Side-chain chemistry of a nanobody against a bacterial nucleotidyl transferase domain

How does a binder grip a surface where oily and charged side chains lie side by side? Covering hydrocarbon is usually favorable, but covering a polar group strips away water that the binder must replace. Our target, a bacterial polymerase nucleotidyl transferase domain-containing protein, poses this problem across a helix and the neighboring strands.

Target sequence: MLTPEERTSLDLIRAELEALLAPRRPRLILFGSKARNEETPDSDTDVAIIVPGLDRTLRQKIIEIIVRIEVERVTPLSTLILDAEEFERLKRRERRLALDIEREGIPL

Starting nanobody: ELQLVESGGGLVQAGGSLTVSCAASGDVSGIYVTGWSRQAPGKERELVAEIKDDGTIKYADTVKGRFTISRDNAKNTLYLQMNSLKPEDTAMYYCAALAQNRRGFLHLHWGQGTQVTVSG

The predicted pose of the binder on its target:
């Protein structure tokens, strides 16, 4: 379960990503132990950010948003930025990470 | 595991200069961005200066022209030279590093902070 602080940080990130990416839309997906309801106090907050048309320049801009919000709110996140087509390819190739996101992920 | 330790904070008169340092140790591979943030009493933490892995540097507008970030890769140490200090620069200064692990996950790591107090 996400804390209110984590939820707020993720909502802020999503809003800025939506503004950056329009008309494309990001998908933010909680996964890992917090999605499985198996978290401990030390568990990471694993979030996949799946982005249509991700390139190096866009990735850099997304990282800058994440860093600023995590700095301002001091809310630790464990983020993974993936291109949407690459995510689909990883799922087809049955790579463990992509399957974990697909099987247990909770859209945010 | 990446660890960050700040040092060099203290009391300085307005108009003075001070350099703070951040020593990185442990697993220093995978650092994508490193930099300085600060938090004054009653305010949100803010980015002050950062260096990306490719050497690109950014400063907050409030410190441009007065602060200089630099890095000594041989010592895994990040510096912030602060000149023309103002009482408004009084804050706890934190070193931070965004590190990407081998699975591609990004984590922001923090030091414990070093206090800078500007009097007068």
């Amino acid at each position: 379960m996400l804390t209110p602080e984590e939820r707020t940080s993720l909502d802020l990130i999503r809003a800025e990503l939506e503004a950056l990416l329009a008309p494309r839309r990001p998908r933010l997906i909680l996964f890992g132990s917090k999605a499985r309801n198996e978290e401990t106090p030390d568990s990471d907050t694993d979030v996949a950010i799946i982005v249509p048309g991700l390139d190096r320049t866009l990735r850099q801009k997304i990282i800058e948003i994440i860093v600023r919000i995590e700095v301002e709110r001091v809310t630790p996140l464990s983020t993974l930025i993936l291109d949407a087509e690459e995510f689909e390819r990883l799922k087809r190739r049955e790579r463990r990470l992509a399957l974990d996101i697909e099987r247990e992920g909770i859209p945010l | 595991e990446l660890q960050l330790v700040e040092s060099g904070g203290g009391l300085v008169q307005a108009g003075g200069s001070l350099t703070v340092s951040c020593a990185a140790s442990g697993d220093v591979s995978g650092i994508y961005v490193t930099g300085w943030s600060r938090q004054a009493p009653g305010k949100e933490r803010e980015l002050v200066a950062e260096i990306k892995d490719d050497g690109t540097i950014k400063y907050a507008d409030t410190v441009k022209g007065r602060f200089t970030i630099s890095r000594d890769n041989a010592k895994n140490t990040l510096y912030l030279q602060m000149n023309s200090l103002k009482p408004e620069d009084t804050a706890m200064y934190y070193c931070a590093a965004l590190a990407q692990n081998r699975r591609g996950f990004l984590h922001l790591h923090w030091g414990q902070g070093t206090q800078v107090t500007v009097s007068g």

Numbering runs sequentially along each chain and follows no antibody scheme. Every structure and verdict here is a model's computed picture of the interface, and none has been measured. All mutations are in the binder, and each mutant is compared with the parent sequence, meaning the best design so far.

Binder Leu108, in CDR3, rests against target Glu70 and Val71. What does L108F do?

Prediction: The mutant is expected to be a weaker binder. Phe108 keeps those neighbors and adds target Val67, but binder Tyr32 loses its hydrogen bond and packing with target Gln60. The larger ring may disturb the fit further along the helix.

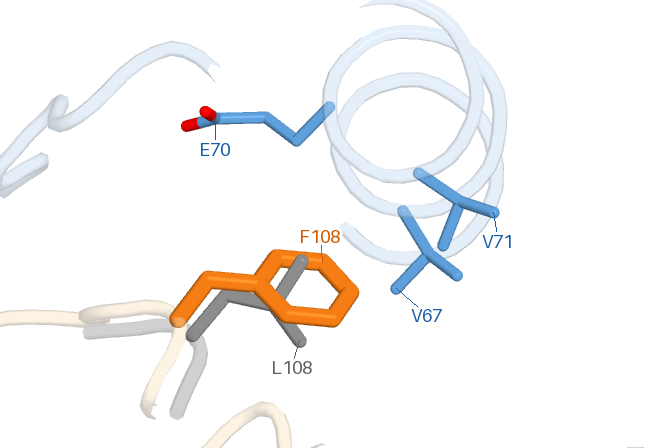
L108F beside target Val67, Glu70 and Val71, with the old side chain gray, the new one orange and target residues blue. Each close-up shows one of several predicted models, with close polar atoms joined by dashes; a bond that most other predictions lack is treated as absent in the text.

Binder Phe105, also in CDR3, nestles among target Phe31, Asp46, Ser78, Leu80 and Leu97. How does F105W fare?

Prediction: We expect a far weaker binder. No reliable bound arrangement emerges, so we can only infer that tryptophan is too bulky for this pocket.

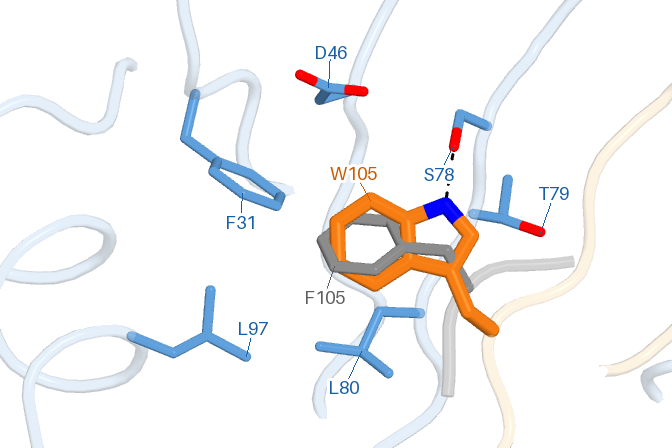
F105W with target Phe31, Asp46, Ser78, Leu80 and Leu97.

What about F105W/L108Y, which changes both that pocket residue and the leucine lying on target Glu70 and Val71?

Prediction: This too is expected to be a far weaker binder. Tyr108 keeps the leucine's partners, while Trp105 trades target Leu97 for Thr79. The nanobody shifts, separating its Tyr32 from target Gln60 and bringing its Glu44 near the like-charged target Glu5. Tryptophan is the likely culprit, given its effect alone.

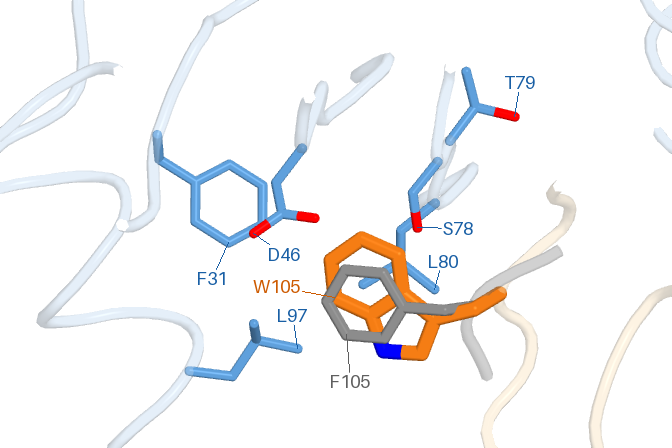
F105W in the double mutant, with target Phe31, Thr79, Leu80 and Leu97.

Binder Leu106 touches target Ile63 and Ile81 and makes a backbone-to-backbone hydrogen bond with Thr79. What if it changes along with the pocket residue, in F105W/L106I?

Prediction: A far weaker binder is expected, and the complex cannot be placed with confidence. Since F105W alone does the same, we learn little about isoleucine.

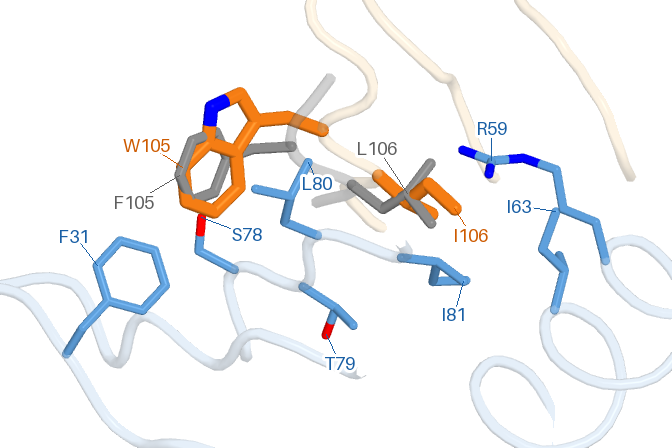
F105W/L106I with target Phe31, Ile63, Thr79, Leu80 and Ile81.

Neither binder Lys58 in CDR2 nor Ala99 in CDR3 touches the target consistently. What comes of K58N/A99R?

Prediction: The mutant is expected to be a stronger binder and becomes the parent sequence. Neither new residue makes a lasting contact. Binder Trp110 moves from target Val71 to Val74, and binder Tyr32 stops packing against target Gln60. These contacts do not explain the gain, and we cannot credit either mutation separately.

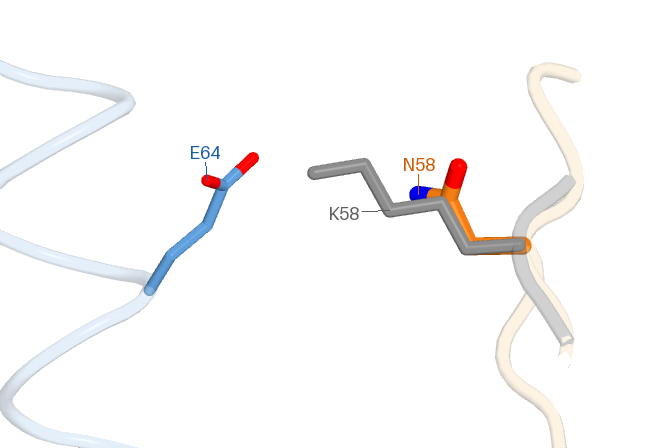
K58N with target Glu64.

Return to binder Phe105, in the pocket lined by target Phe31, Leu80 and Leu97. What does F105M do?

Prediction: It is expected to be an equally good binder, roughly speaking, and the parent sequence stays. Met105 keeps most of the pocket, exchanging target Leu97 for Thr79, while binder Leu108 loses target Val71. A flexible hydrophobic chain apparently fits where tryptophan struggles.

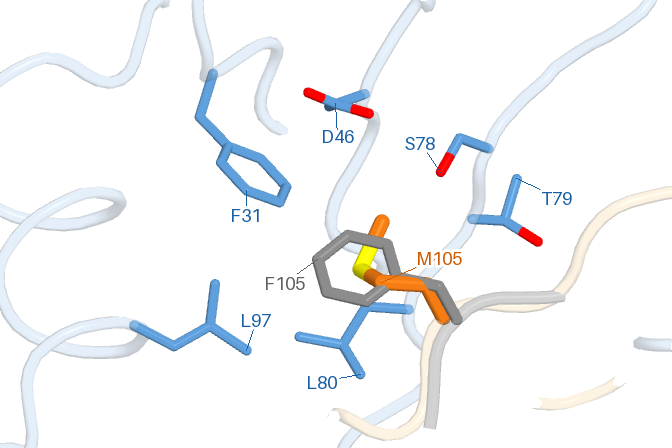
F105M with target Phe31, Thr79, Leu80 and Leu97.

Binder Arg103, in CDR3, only grazes target Leu80 and Leu97. How does R103K compare?

Prediction: Expected binding is about the same, so arginine remains. Lys103 brushes target Leu80 alone, and binder Phe105 loses target Asp46. Exchanging positive side chains at the rim probably costs little.

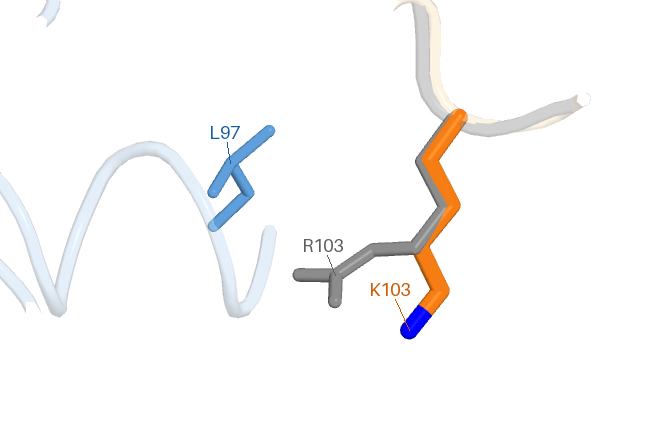
R103K with target Leu97.

What happens when binder Leu108, against target Glu70 and Val71, undergoes L108P?

Prediction: A weaker binder is expected. Pro108 touches target Glu70 and Pro76, and binder Ala96 picks up target Val71. However, binder Arg45, Phe105 and Leu106 lose target Val71, Leu97 and Ile63, respectively. Proline restricts the backbone and may distort CDR3.

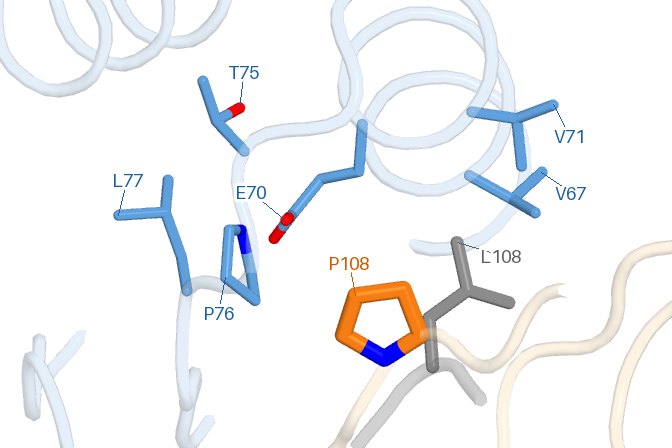
L108P with target Glu70, Val71 and Pro76.

Binder Leu98, in CDR3, leans on target Val67. What is the effect of L98N?

Prediction: The mutant is expected to be a comparable binder and is not carried forward. Asn98 still meets target Val67, though binder Leu47 loses target Val71. This position seems not to require a hydrophobic side chain.

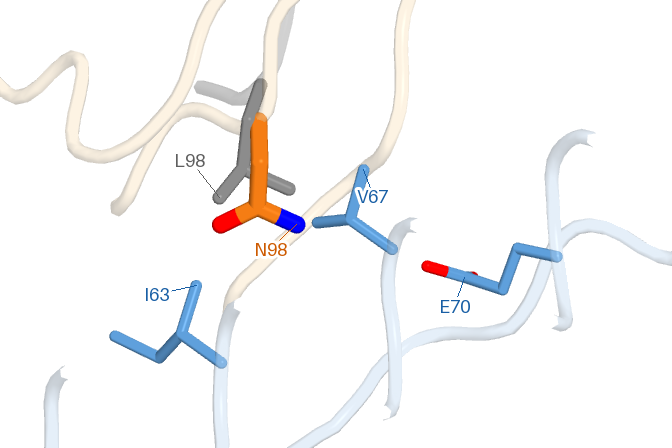
L98N with target Ile63, Val67 and Glu70.

In CDR1, binder Tyr32 hydrogen-bonds to target Gln60 and lies against Ile63. Where does Y32Q leave us?

Prediction: It is expected to be a far stronger binder, and Y32Q joins the parent sequence. Gln32 hydrogen-bonds to target Arg59 instead. Binder Leu98 now reaches target Ile63, and framework Leu47 gains packing and a backbone hydrogen bond with target Glu72. The slimmer polar side chain may let the nanobody settle better along the helix.

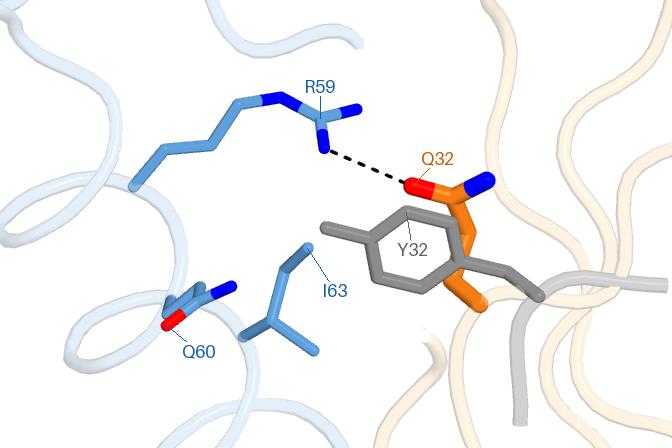
Y32Q with target Arg59, Gln60 and Ile63.

With binder Leu98 now touching target Ile63 and Val67, what does L98F bring?

Prediction: We expect a binder of similar strength, so leucine stays. Phe98 keeps both partners and adds target Ile66. Position 98 appears tolerant, and an added contact need not improve a design.

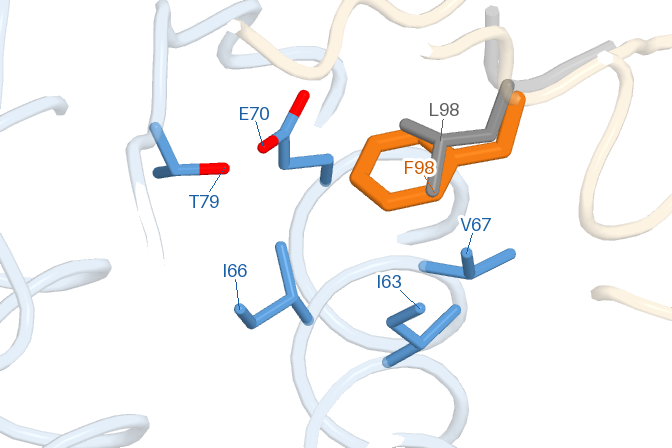
L98F with target Ile63, Ile66 and Val67.

In the current parent sequence, binder Asn58 hydrogen-bonds to target Glu64. What follows from N58P?

Prediction: The result is expected to be a weaker binder. Pro58 has no persistent target contact, and binder Arg45 and Leu47 both let go of target Glu72. Proline cannot donate a hydrogen bond, and its ring may also strain the nearby backbone.

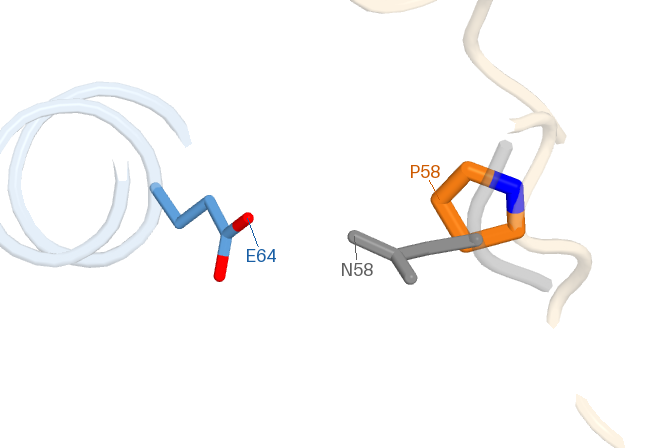
N58P with target Glu64.

Binder Val33, in CDR1, sits against target Val67. How does V33Q turn out?

Prediction: Here we expect a weaker binder. Gln33 gives up target Val67 for a hydrogen bond to Gln60. Meanwhile binder Gln32 loses its bond to target Arg59, and the framework's hold on target Glu72 loosens. The new bond probably fails to repay what it displaces.

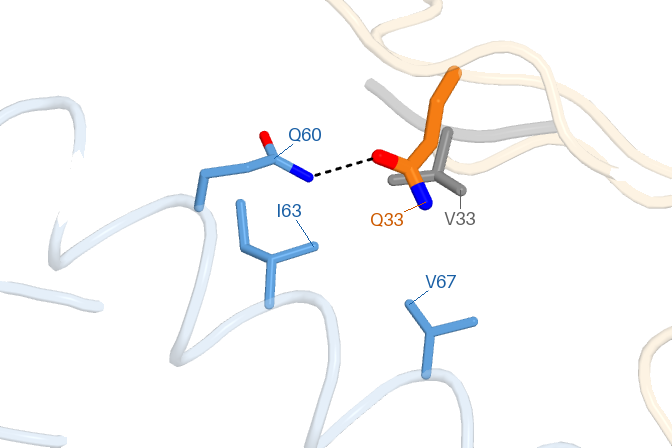
V33Q with target Gln60, Ile63 and Val67.

Binder His107, in CDR3, both touches and hydrogen-bonds to target Ser78. What about H107N?

Prediction: Binding is expected to be essentially unchanged, and histidine is retained. Asn107 makes the same interactions with target Ser78, suggesting that an amide can stand in for the ring.

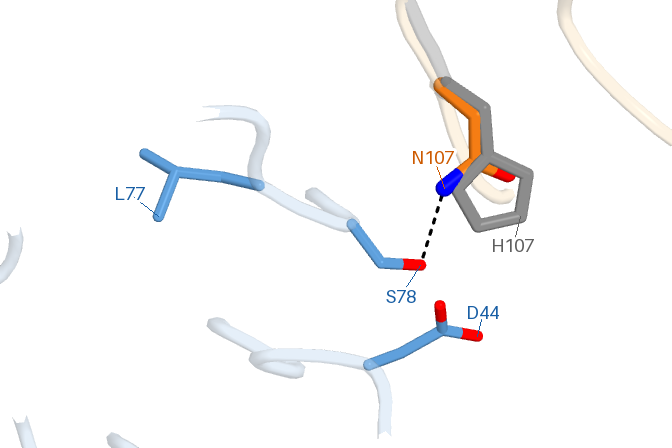
H107N with target Asp44, Leu77 and Ser78.

Binder Leu106 lies against target Ile63 and Ile81, its backbone paired with Thr79. What does L106K do?

Prediction: This mutant is expected to be a far weaker binder. Lys106 preserves those contacts but puts a positive charge near target Arg59, which loses its bond to binder Gln32. Framework packing on target Arg68 and Glu72 also suffers. Repulsion, and a charge among oily neighbors, are the likely costs.

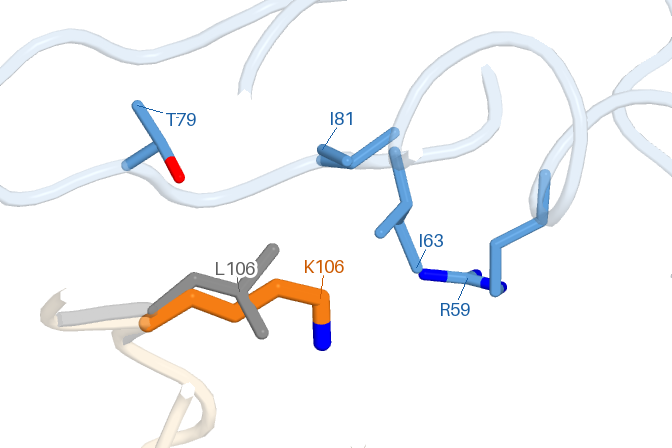
L106K with target Arg59, Ile63, Thr79 and Ile81.

Binder Asp54, in CDR2, hydrogen-bonds to target Gln60. What if it changes together with that same leucine, in D54L/L106R?

Prediction: Again a far weaker binder is expected. Leu54 merely skims target Arg56. Arg106 keeps target Ile63 and the backbone bond, but loses Ile81 and approaches Arg59, whose bond to binder Gln32 disappears. The resemblance to L106K suggests repulsion, although D54L may contribute.

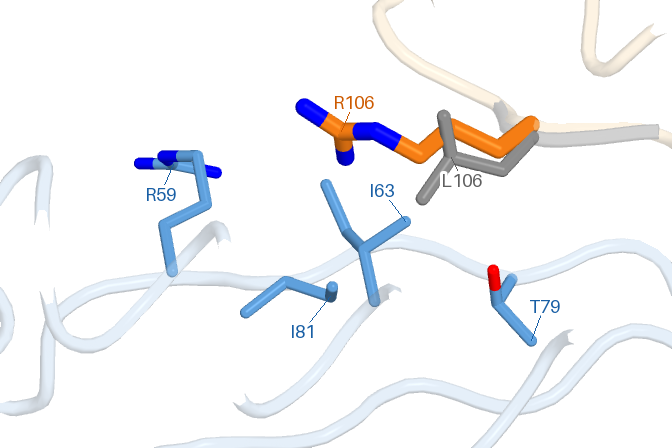
L106R with target Arg59, Ile63, Thr79 and Ile81.

Binder Lys52, in CDR2, rests on target Glu64 and forms a salt bridge with it. How does K52M fare?

Prediction: The mutant is expected to be a stronger binder and becomes the parent sequence. Met52 spreads across target Gln60, Ile63 and Glu64, while binder Leu98 loses target Ile63. Salt bridges carry a cost in shedding water, so broader nonpolar packing may be worth more here.

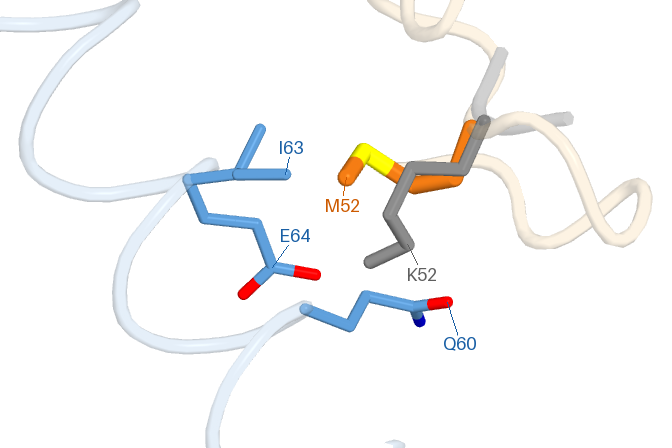
K52M with target Gln60, Ile63 and Glu64.

Binder His107 still touches and hydrogen-bonds to target Ser78. What comes of H107L?

Prediction: A similar binder is expected, and the parent sequence stands. Leu107 touches target Ser78 without the hydrogen bond, which therefore seems to contribute little.

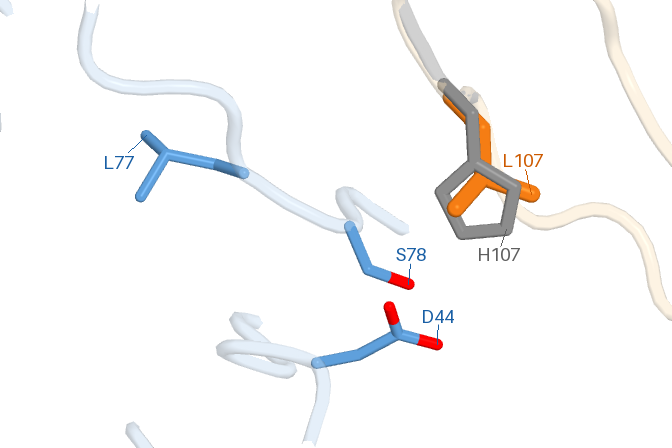
H107L with target Asp44, Leu77 and Ser78.

The highest-ranked design carries Y32Q/K52M/K58N/A99R. Its interface is modelled with confidence, and it is expected to be a far stronger binder than the starting nanobody.

Final sequence: ELQLVESGGGLVQAGGSLTVSCAASGDVSGIQVTGWSRQAPGKERELVAEIMDDGTINYADTVKGRFTISRDNAKNTLYLQMNSLKPEDTAMYYCAALRQNRRGFLHLHWGQGTQVTVSG

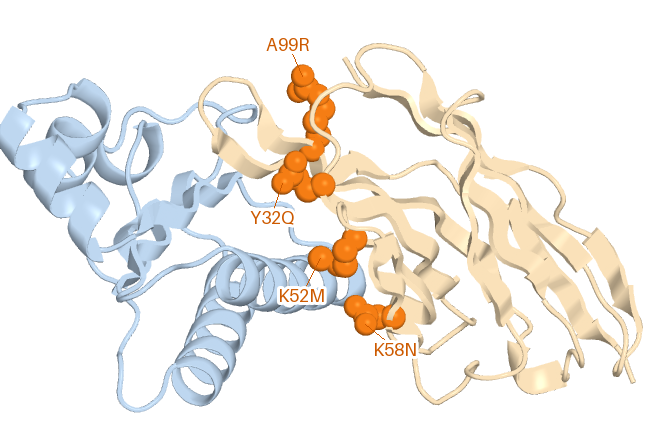
The final complex, with the target pale blue, the binder pale orange and side chains that differ from the start as orange spheres.

So what does this target want? At its strands, the predictions favor phenylalanine or methionine at binder position 105, and leucine at 106, lying against target Ile63 and Ile81 with its backbone bonded to Thr79. Along the helix, they favor binder Gln32 for bonding to target Arg59, binder Asn58 for bonding to target Glu64, and nonpolar packing from binder Val33, Met52 and Leu108. Framework Arg45, Leu47 and Trp110 cover the helix end and the following loop. Binder Arg99 comes paired with Asn58, so its own value is unknown, while binder positions 98, 103 and 107 tolerate the alternatives tried.

In the binder, the predictions disfavor tryptophan at 105 and positive charge at 106 most strongly, followed by phenylalanine or proline at 108, proline at 58 and glutamine at 33.